# A nanobody against an FeS cluster biogenesis domain-containing protein

Target sequence: MNIRVTPSAKEALQNVEQNQMIQLSFDRGSCDIVNTIYEMKIISKRSLQPYEKVVTVEDLEFIVDDDMEEVYDNELVIDHAAGAFVFKNHNQIFNNRVGLRYINS

Starting nanobody: EVQLVESGGGLVQPGGSLTLSCAASGSSFRLYILAWYRQAPGKKRELVAGIDHRGRTSYADSVKGRFTISRDNAKNSVYLQMNSLRAEDTAVYYCAVKSVKNPGELHWGQGTLVTVSS

Here is the predicted structure of the unmutated complex.
Amino acid sequence: MNIRVTPSAKEALQNVEQNQMIQLSFDRGSCDIVNTIYEMKIISKRSLQPYEKVVTVEDLEFIVDDDMEEVYDNELVIDHAAGAFVFKNHNQIFNNRVGLRYINS
Amino acid sequence: EVQLVESGGGLVQPGGSLTLSCAASGSSFRLYILAWYRQAPGKKRELVAGIDHRGRTSYADSVKGRFTISRDNAKNSVYLQMNSLRAEDTAVYYCAVKSVKNPGELHWGQGTLVTVSS
């Protein structure tokens, strides 16, 4: 999977530490599965599951799963605009309000 | 544009069972979040069950243990098995979909009526 991080997104991720990874995760909200969407989780480094891969971009380590590769057709631009993260490619914006969460375990 | 066709509604006695089916058009079915909603007369439409592209499910508390959502990606179909039906399950049931790729509005079927009455 090809990930590009814009300068604006890199700046917004500047507090990600060397011992942390960014998991691109499709997590269900507790109340409403239809509002479940991919988000970014800042996590401590951990062992990968068999379906997970690491993509390294400018000293950032992203964990992606094989479903995400199919969903986004192996191409993702992570941008930051108007106070929120943006998932897009060269043709379209997929989500302009992508969440970022810090996870302490 | 996705098209949804529900079937399987009808009249059933309390304690009975029904299976609802929803067939979806399109080549991206594997990448849908699929759901069943229902609307009783005078009430708001409510989520009954949902299933995501990985097969993870969720249910309304009122139907847990009685209803099961499932999907068949080869047939572009989603199902709702309804067991131990009660009068309060009487409603129009709607199939709904959205892409996992982006936030967005659900696309709705036309609905199928389920009546639970003795």

The site combined hydrophobic target residues, including F26, I33, V34, V71 and F94, with an acidic stretch at D65, D67, E70 and D73. The nanobody's CDR1 and CDR2 loops met F26 and the acids, while CDR3 reached from V34 to F94.

All structures and rankings here came from computational prediction, and no affinity was measured. Each variant was compared with the parent sequence, the best design up to that point, and its mutations were carried forward only where stated. Numbering is sequential along each chain, not an antibody scheme. Mutations belong to the binder, and the residues they touch belong to the target.

## CDR2 and CDR3 at the hydrophobic surface

H53Y+S58K+N102Y replaced a histidine lying against target F26 and D67, a serine against target I33 and an asparagine against F94. The variant ranked worse. It could not be placed reliably on the target, so no contact explained the decline.

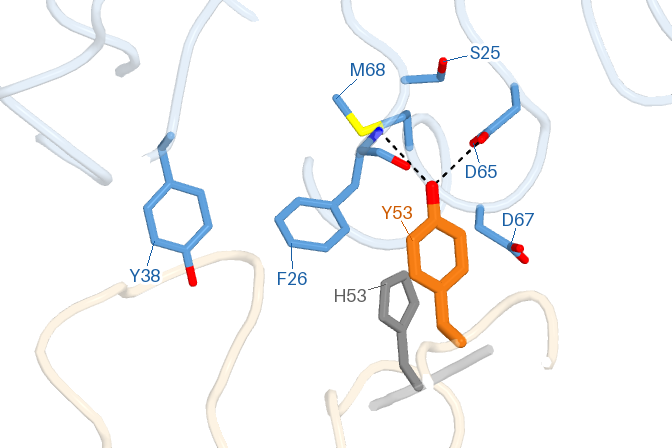
H53Y near target F26, Y38 and D67, with the old side chain gray, the new one orange and target residues blue. Only one of the repeated predictions is pictured each time, with dashes for its possible hydrogen bonds; only those that persist from model to model count as bonds in the text.

S58E+V100L changed the serine beside target I33 and the valine resting on F26 and V71. It ranked far worse, and its binding geometry was uncertain. Leucine's extra carbon may have crowded the interface, but neither mutation was tested alone.

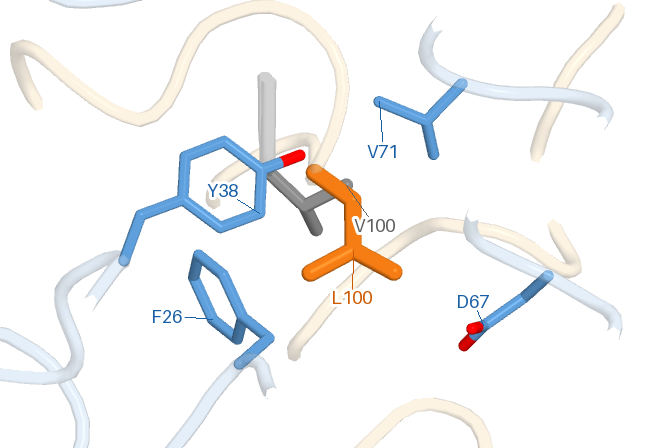
V100L beside target F26, Y38 and V71.

I33V+V100L paired that leucine with a shortening of binder I33, which touched target F26 and V34. The pair was expected to hurt greatly and gave no dependable pose. Both side chains had met F26, so the fit around its ring may have suffered.

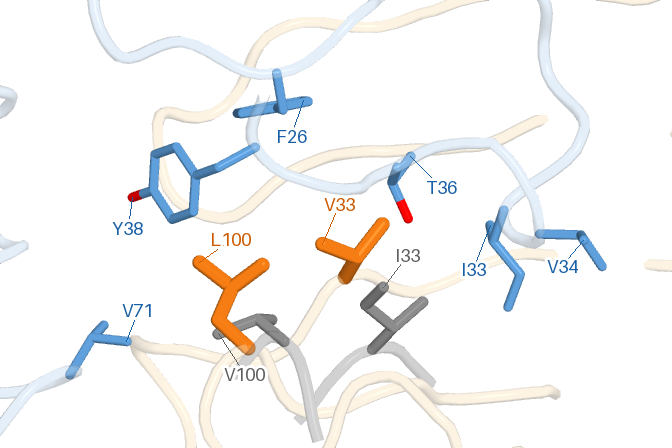
I33V and V100L around target F26, V34 and V71.

S58E+N102Y altered the contacts with target I33 and F94. The ranking hardly moved. In a shifted pose, E58 hydrogen-bonded to target S30 and the C31 backbone, while Y102 bonded to Q92 and lay against F94. Packing lost elsewhere may have offset these gains.

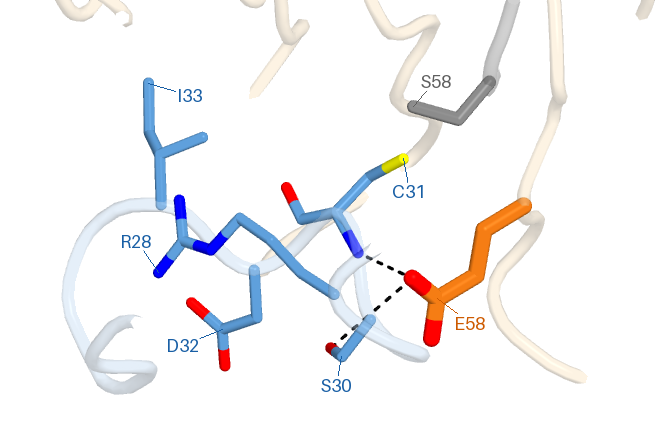
S58E near target S30, C31 and I33.

R56N+K101L replaced an arginine bonded to the target F26 backbone and a lysine lying along V71, Y72 and F94. This variant ranked far worse, with no trustworthy placement. The shorter side chains perhaps lacked the necessary reach, and they also removed positive charge near an acidic site.

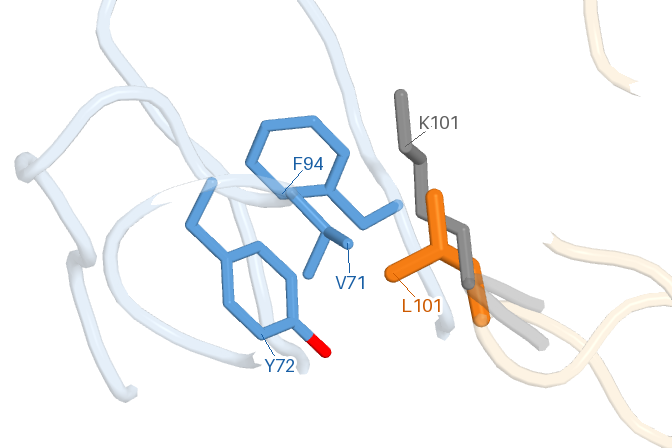
K101L beside target V71, Y72 and F94.

S58E+N102S again changed the residues touching target I33 and F94. It ranked better and became the parent sequence. E58 formed a salt bridge with target R28 and a hydrogen bond to the I33 backbone, while S102 bonded to the F94 backbone. Only position 102 distinguished it from S58E+N102Y, so serine was preferred over tyrosine, possibly because its small side chain could approach the backbone.

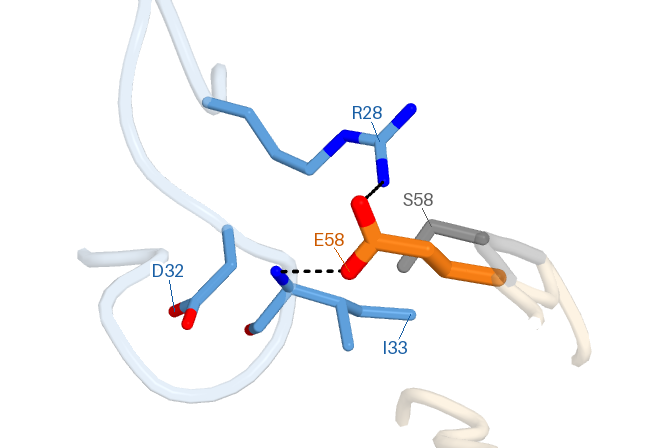
S58E beside target R28, D32 and I33.

## Around target F94, F26 and the acidic stretch

R30N+P103G removed an arginine paired with target E70 and a proline resting on N95. The ranking fell sharply. Both replacements only grazed the target. Losing a charge pair and loosening CDR3 with glycine were both plausible causes.

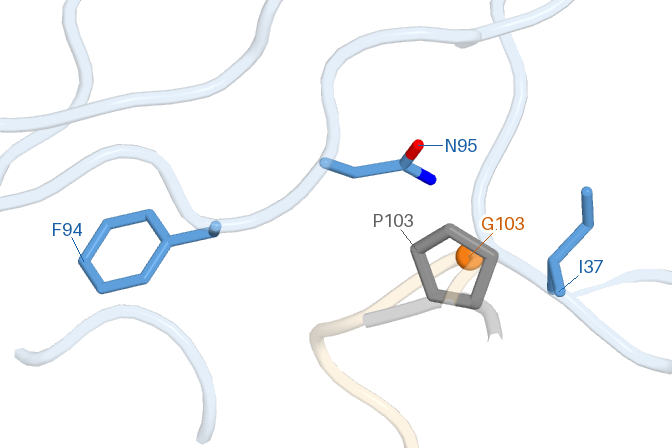
P103G near target I37, F94 and N95.

R56I+S102R exchanged residues bonded to the target backbone at F26 and F94. The combination was expected to help, and both mutations entered the parent sequence. I56 made little contact, but R102 hydrogen-bonded to target Q92 and leaned on F94, and binder K101 gained a salt bridge with D73. These CDR3 gains may have outweighed the lost backbone bonds.

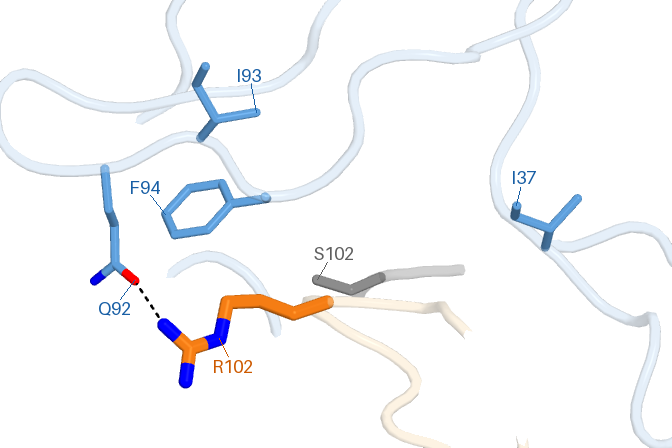
S102R beside target Q92, I93 and F94.

I33V+R54L+P103H changed an isoleucine touching target F26, I33 and V34, an arginine against F26 and D67, and the proline on I37 and N95. It ranked far worse. Neither V33 nor L54 reached F26, and H103 scarcely met the target, suggesting that packing had thinned in several places.

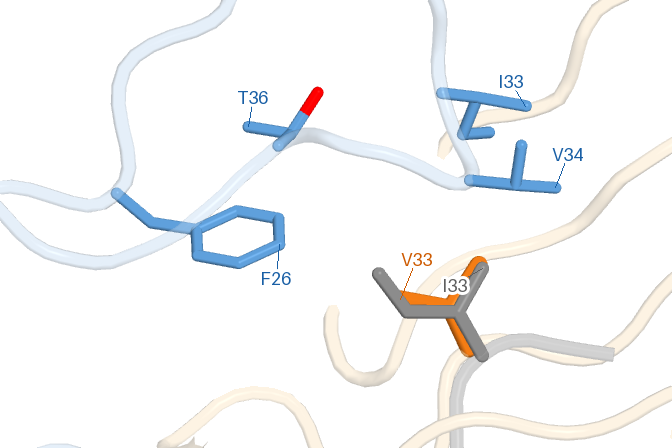
Binder I33V near target F26, I33 and V34.

L31D+R102Y replaced a leucine on target V71 and the arginine at Q92 and F94. The variant ranked worse. Y102 kept both partners, whereas D31 almost lost V71. Aspartate, short and negative beside an acidic surface, seemed the likelier cause.

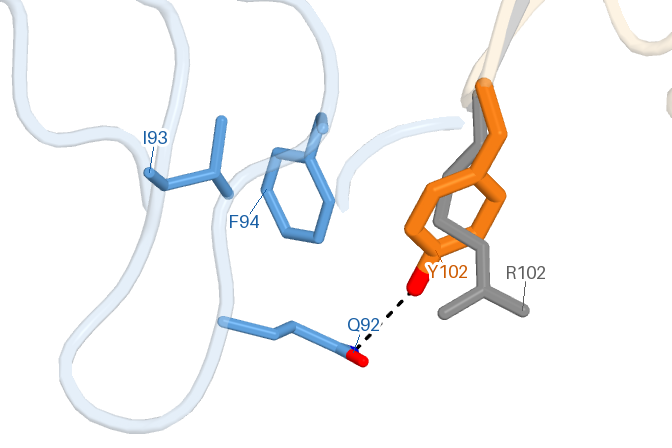
R102Y beside target Q92, I93 and F94.

I33Y+A35L enlarged the isoleucine on target F26, I33 and V34, along with an alanine that only brushed V34. Together they were expected to hurt substantially. Y33 bonded to the F26 backbone and lay against target R28 and I33, and L35 also touched target I33. The added bulk probably disturbed the fit, as binder H53 lost D67.

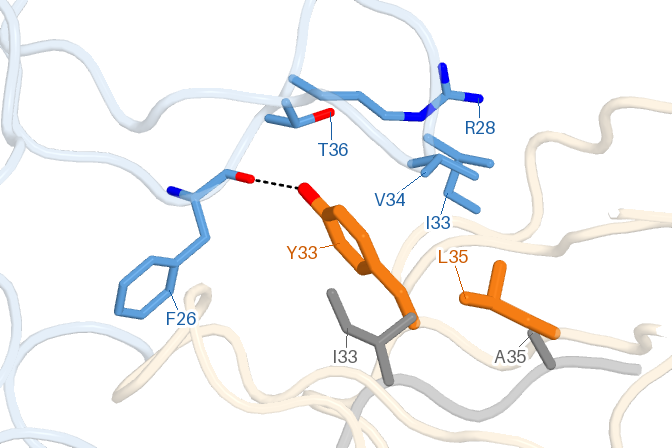
Binder I33Y and A35L near target F26, R28, I33 and V34.

R54D+P103I replaced the arginine against target F26 and D67 and the proline against I37 and N95. It ranked far worse and yielded no reliable pose. Repulsion between D54 and the target's acids was plausible, as was a change in CDR3 shape.

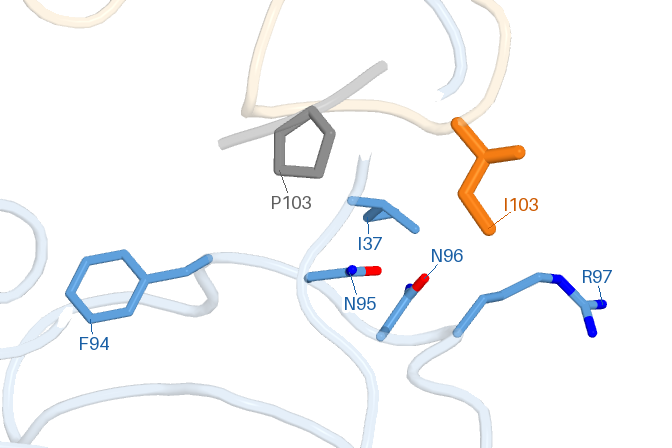
P103I, with the variant laid onto the earlier design's pose, near target I37, F94 and N95.

L31K+R54K+R102S changed the leucine on target V71, the arginine on F26 and D67, and the arginine at Q92 and F94. This variant ranked better and became the parent sequence. K31 kept V71 and added a salt bridge to D73, K54 paired with D65 and D67, and S102 bonded to the F94 backbone again. Lysine likely suited this surface because its carbon chain can pack while its tip reaches an acid, although no single mutation could be credited.

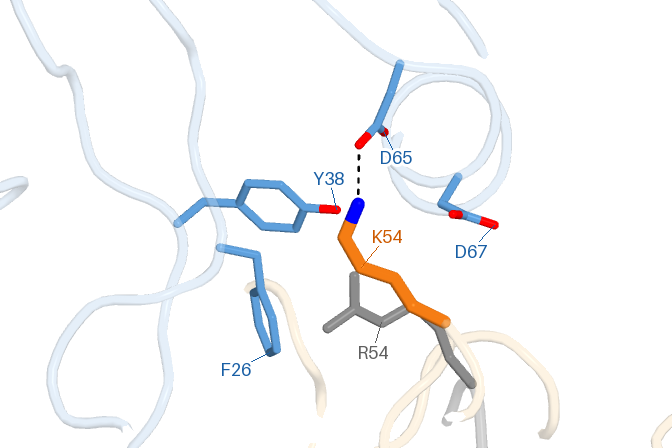
R54K beside target F26, D65 and D67.

## Packing around target I33, Y38 and V71

G50H+E58L+V100M altered a glycine just within reach of target I33, the glutamate bonded to that residue's backbone, and the valine on F26 and V71. The result ranked far worse, with its placement unresolved. Crowding at 50 or 100 may have contributed, and leucine's side chain could not supply glutamate's hydrogen bond.

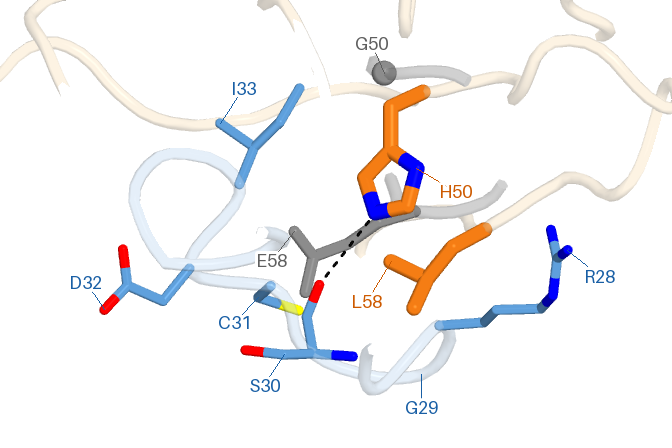
G50H and E58L near target R28, D32 and I33.

K31L+V100L replaced the lysine spanning target V71 and D73 and the valine on F26 and V71. The pair was expected to hurt greatly. L31 touched E70 and V71 but had no salt bridge. L100 kept its partners and gained a backbone hydrogen bond to Y38, yet binder I33 and D52 both lost F26, suggesting disrupted packing nearby.

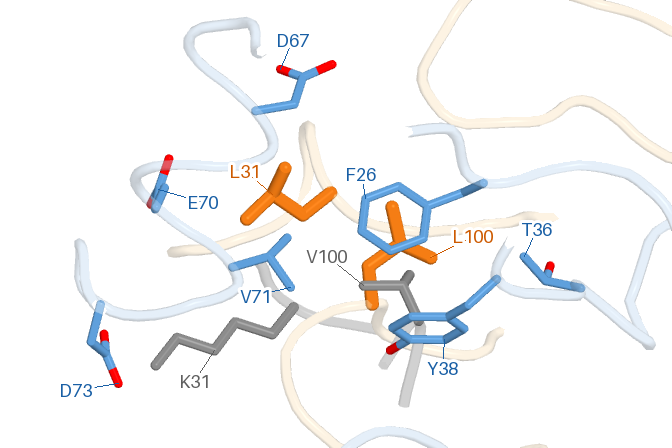
K31L and V100L near target F26, Y38, V71 and D73.

G50V+K101F changed the glycine near target I33 and the lysine that lay along V71, Y72 and F94 and bonded to the V71 backbone. A large drop in rank followed. V50 met target I33, and F101 kept the packing partners while its backbone bonded to N95. These contacts apparently did not make up for the missing lysine tip or the bulk at 50.

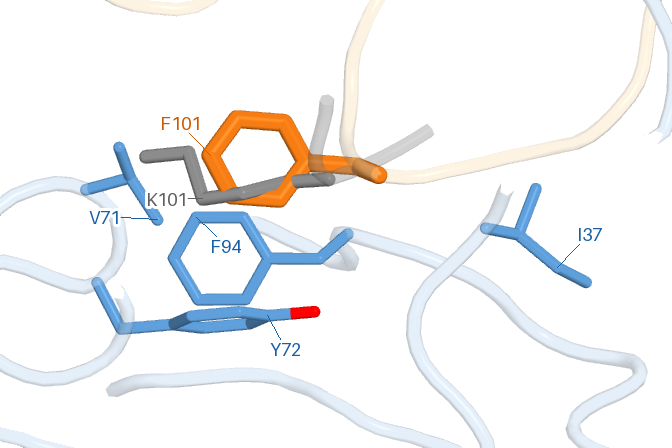
K101F beside target V71, Y72 and F94.

H53F+L106V replaced a histidine that touched target F26 and V71 and hydrogen-bonded to Y38, plus a leucine on V34. It ranked far worse. F53 lay against F26, D67 and V71 without the Y38 bond. V106 still met V34, but binder I33 lost F26 and V34, so the disturbance seemed to spread.

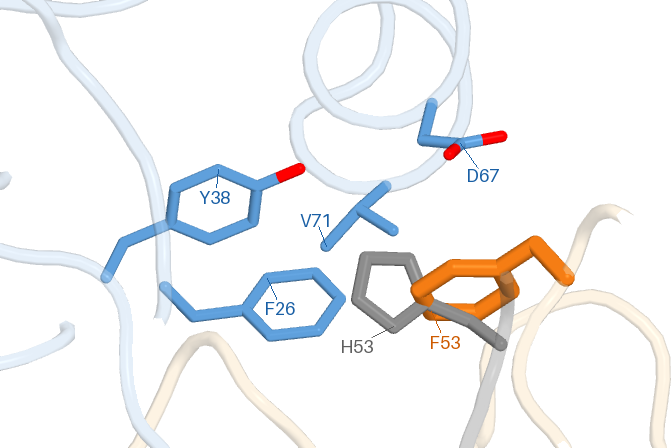
H53F among target F26, Y38, D67 and V71.

I33N+V100L changed two hydrophobic residues that shared target F26. This variant also ranked far worse. N33 bonded to the target backbone at I33 and T36, and L100 made a backbone bond with Y38, but binder K31 and H53 lost their packing against V71. The new hydrogen bonds probably could not repay a poorer hydrophobic fit.

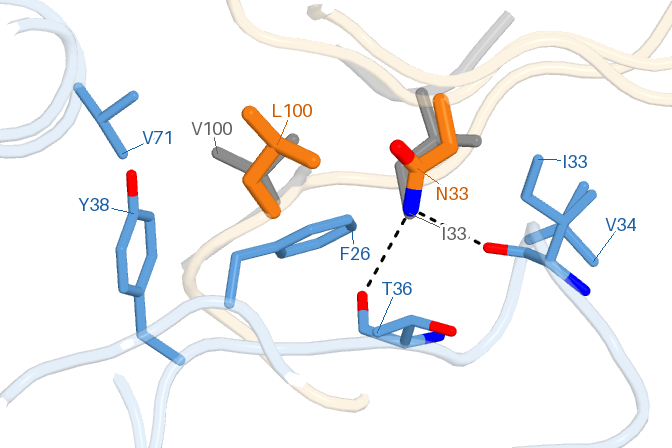
Binder I33N and V100L near target F26, T36, Y38 and V71.

R30D+H53Y replaced the arginine paired with target E70 and the histidine among F26, Y38 and V71. The combination was expected to hurt severely. D30 put a negative charge beside E70, while Y53 kept a bond to Y38 but lost V71. Repulsion was a likely cause, though the larger ring may have contributed.

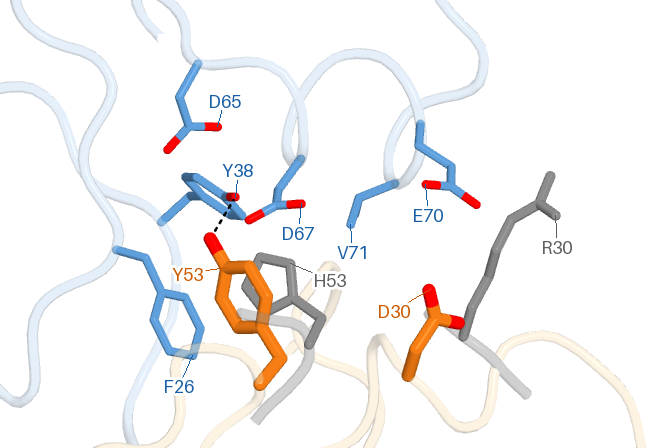
R30D and H53Y near target F26, Y38, D67 and E70.

## The whole interface

The best design carried L31K+R54K+R56I+S58E+N102S. It ranked far better than the start, and its interface was predicted with confidence.

Final nanobody: EVQLVESGGGLVQPGGSLTLSCAASGSSFRKYILAWYRQAPGKKRELVAGIDHKGITEYADSVKGRFTISRDNAKNSVYLQMNSLRAEDTAVYYCAVKSVKSPGELHWGQGTLVTVSS

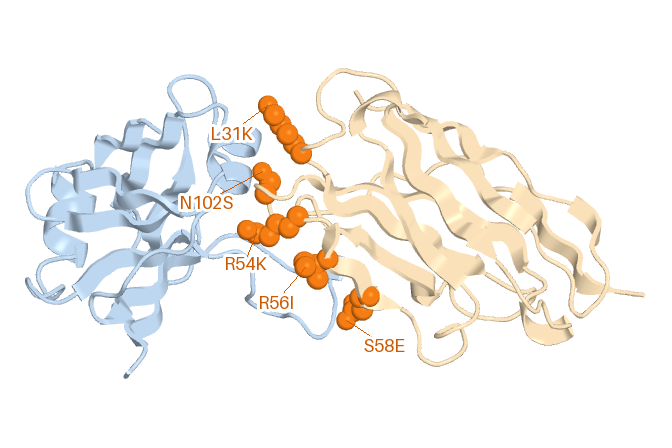
The final complex, with the target pale blue, the binder pale orange and side chains that differ from the start as orange spheres.

The predictions favored positive side chains facing the target's acids: binder R30 at E70, K31 at D73, and K54 at D65 and D67. Every variant with aspartate at one of these binder positions ranked lower.

Around target F26, V34 and V71, they favored closely fitted hydrophobic residues, binder I33, V100 and L106, with H53 providing both packing and a hydrogen bond to Y38. Binder E58, K101 and S102 supplied polar groups for the target backbone, and P103 rested on N95.

Because mutations came in groups, the warnings apply to combinations. The predictions disfavored every variant that enlarged binder G50 or V100, or replaced binder I33, H53, K101 or P103, even when new contacts appeared.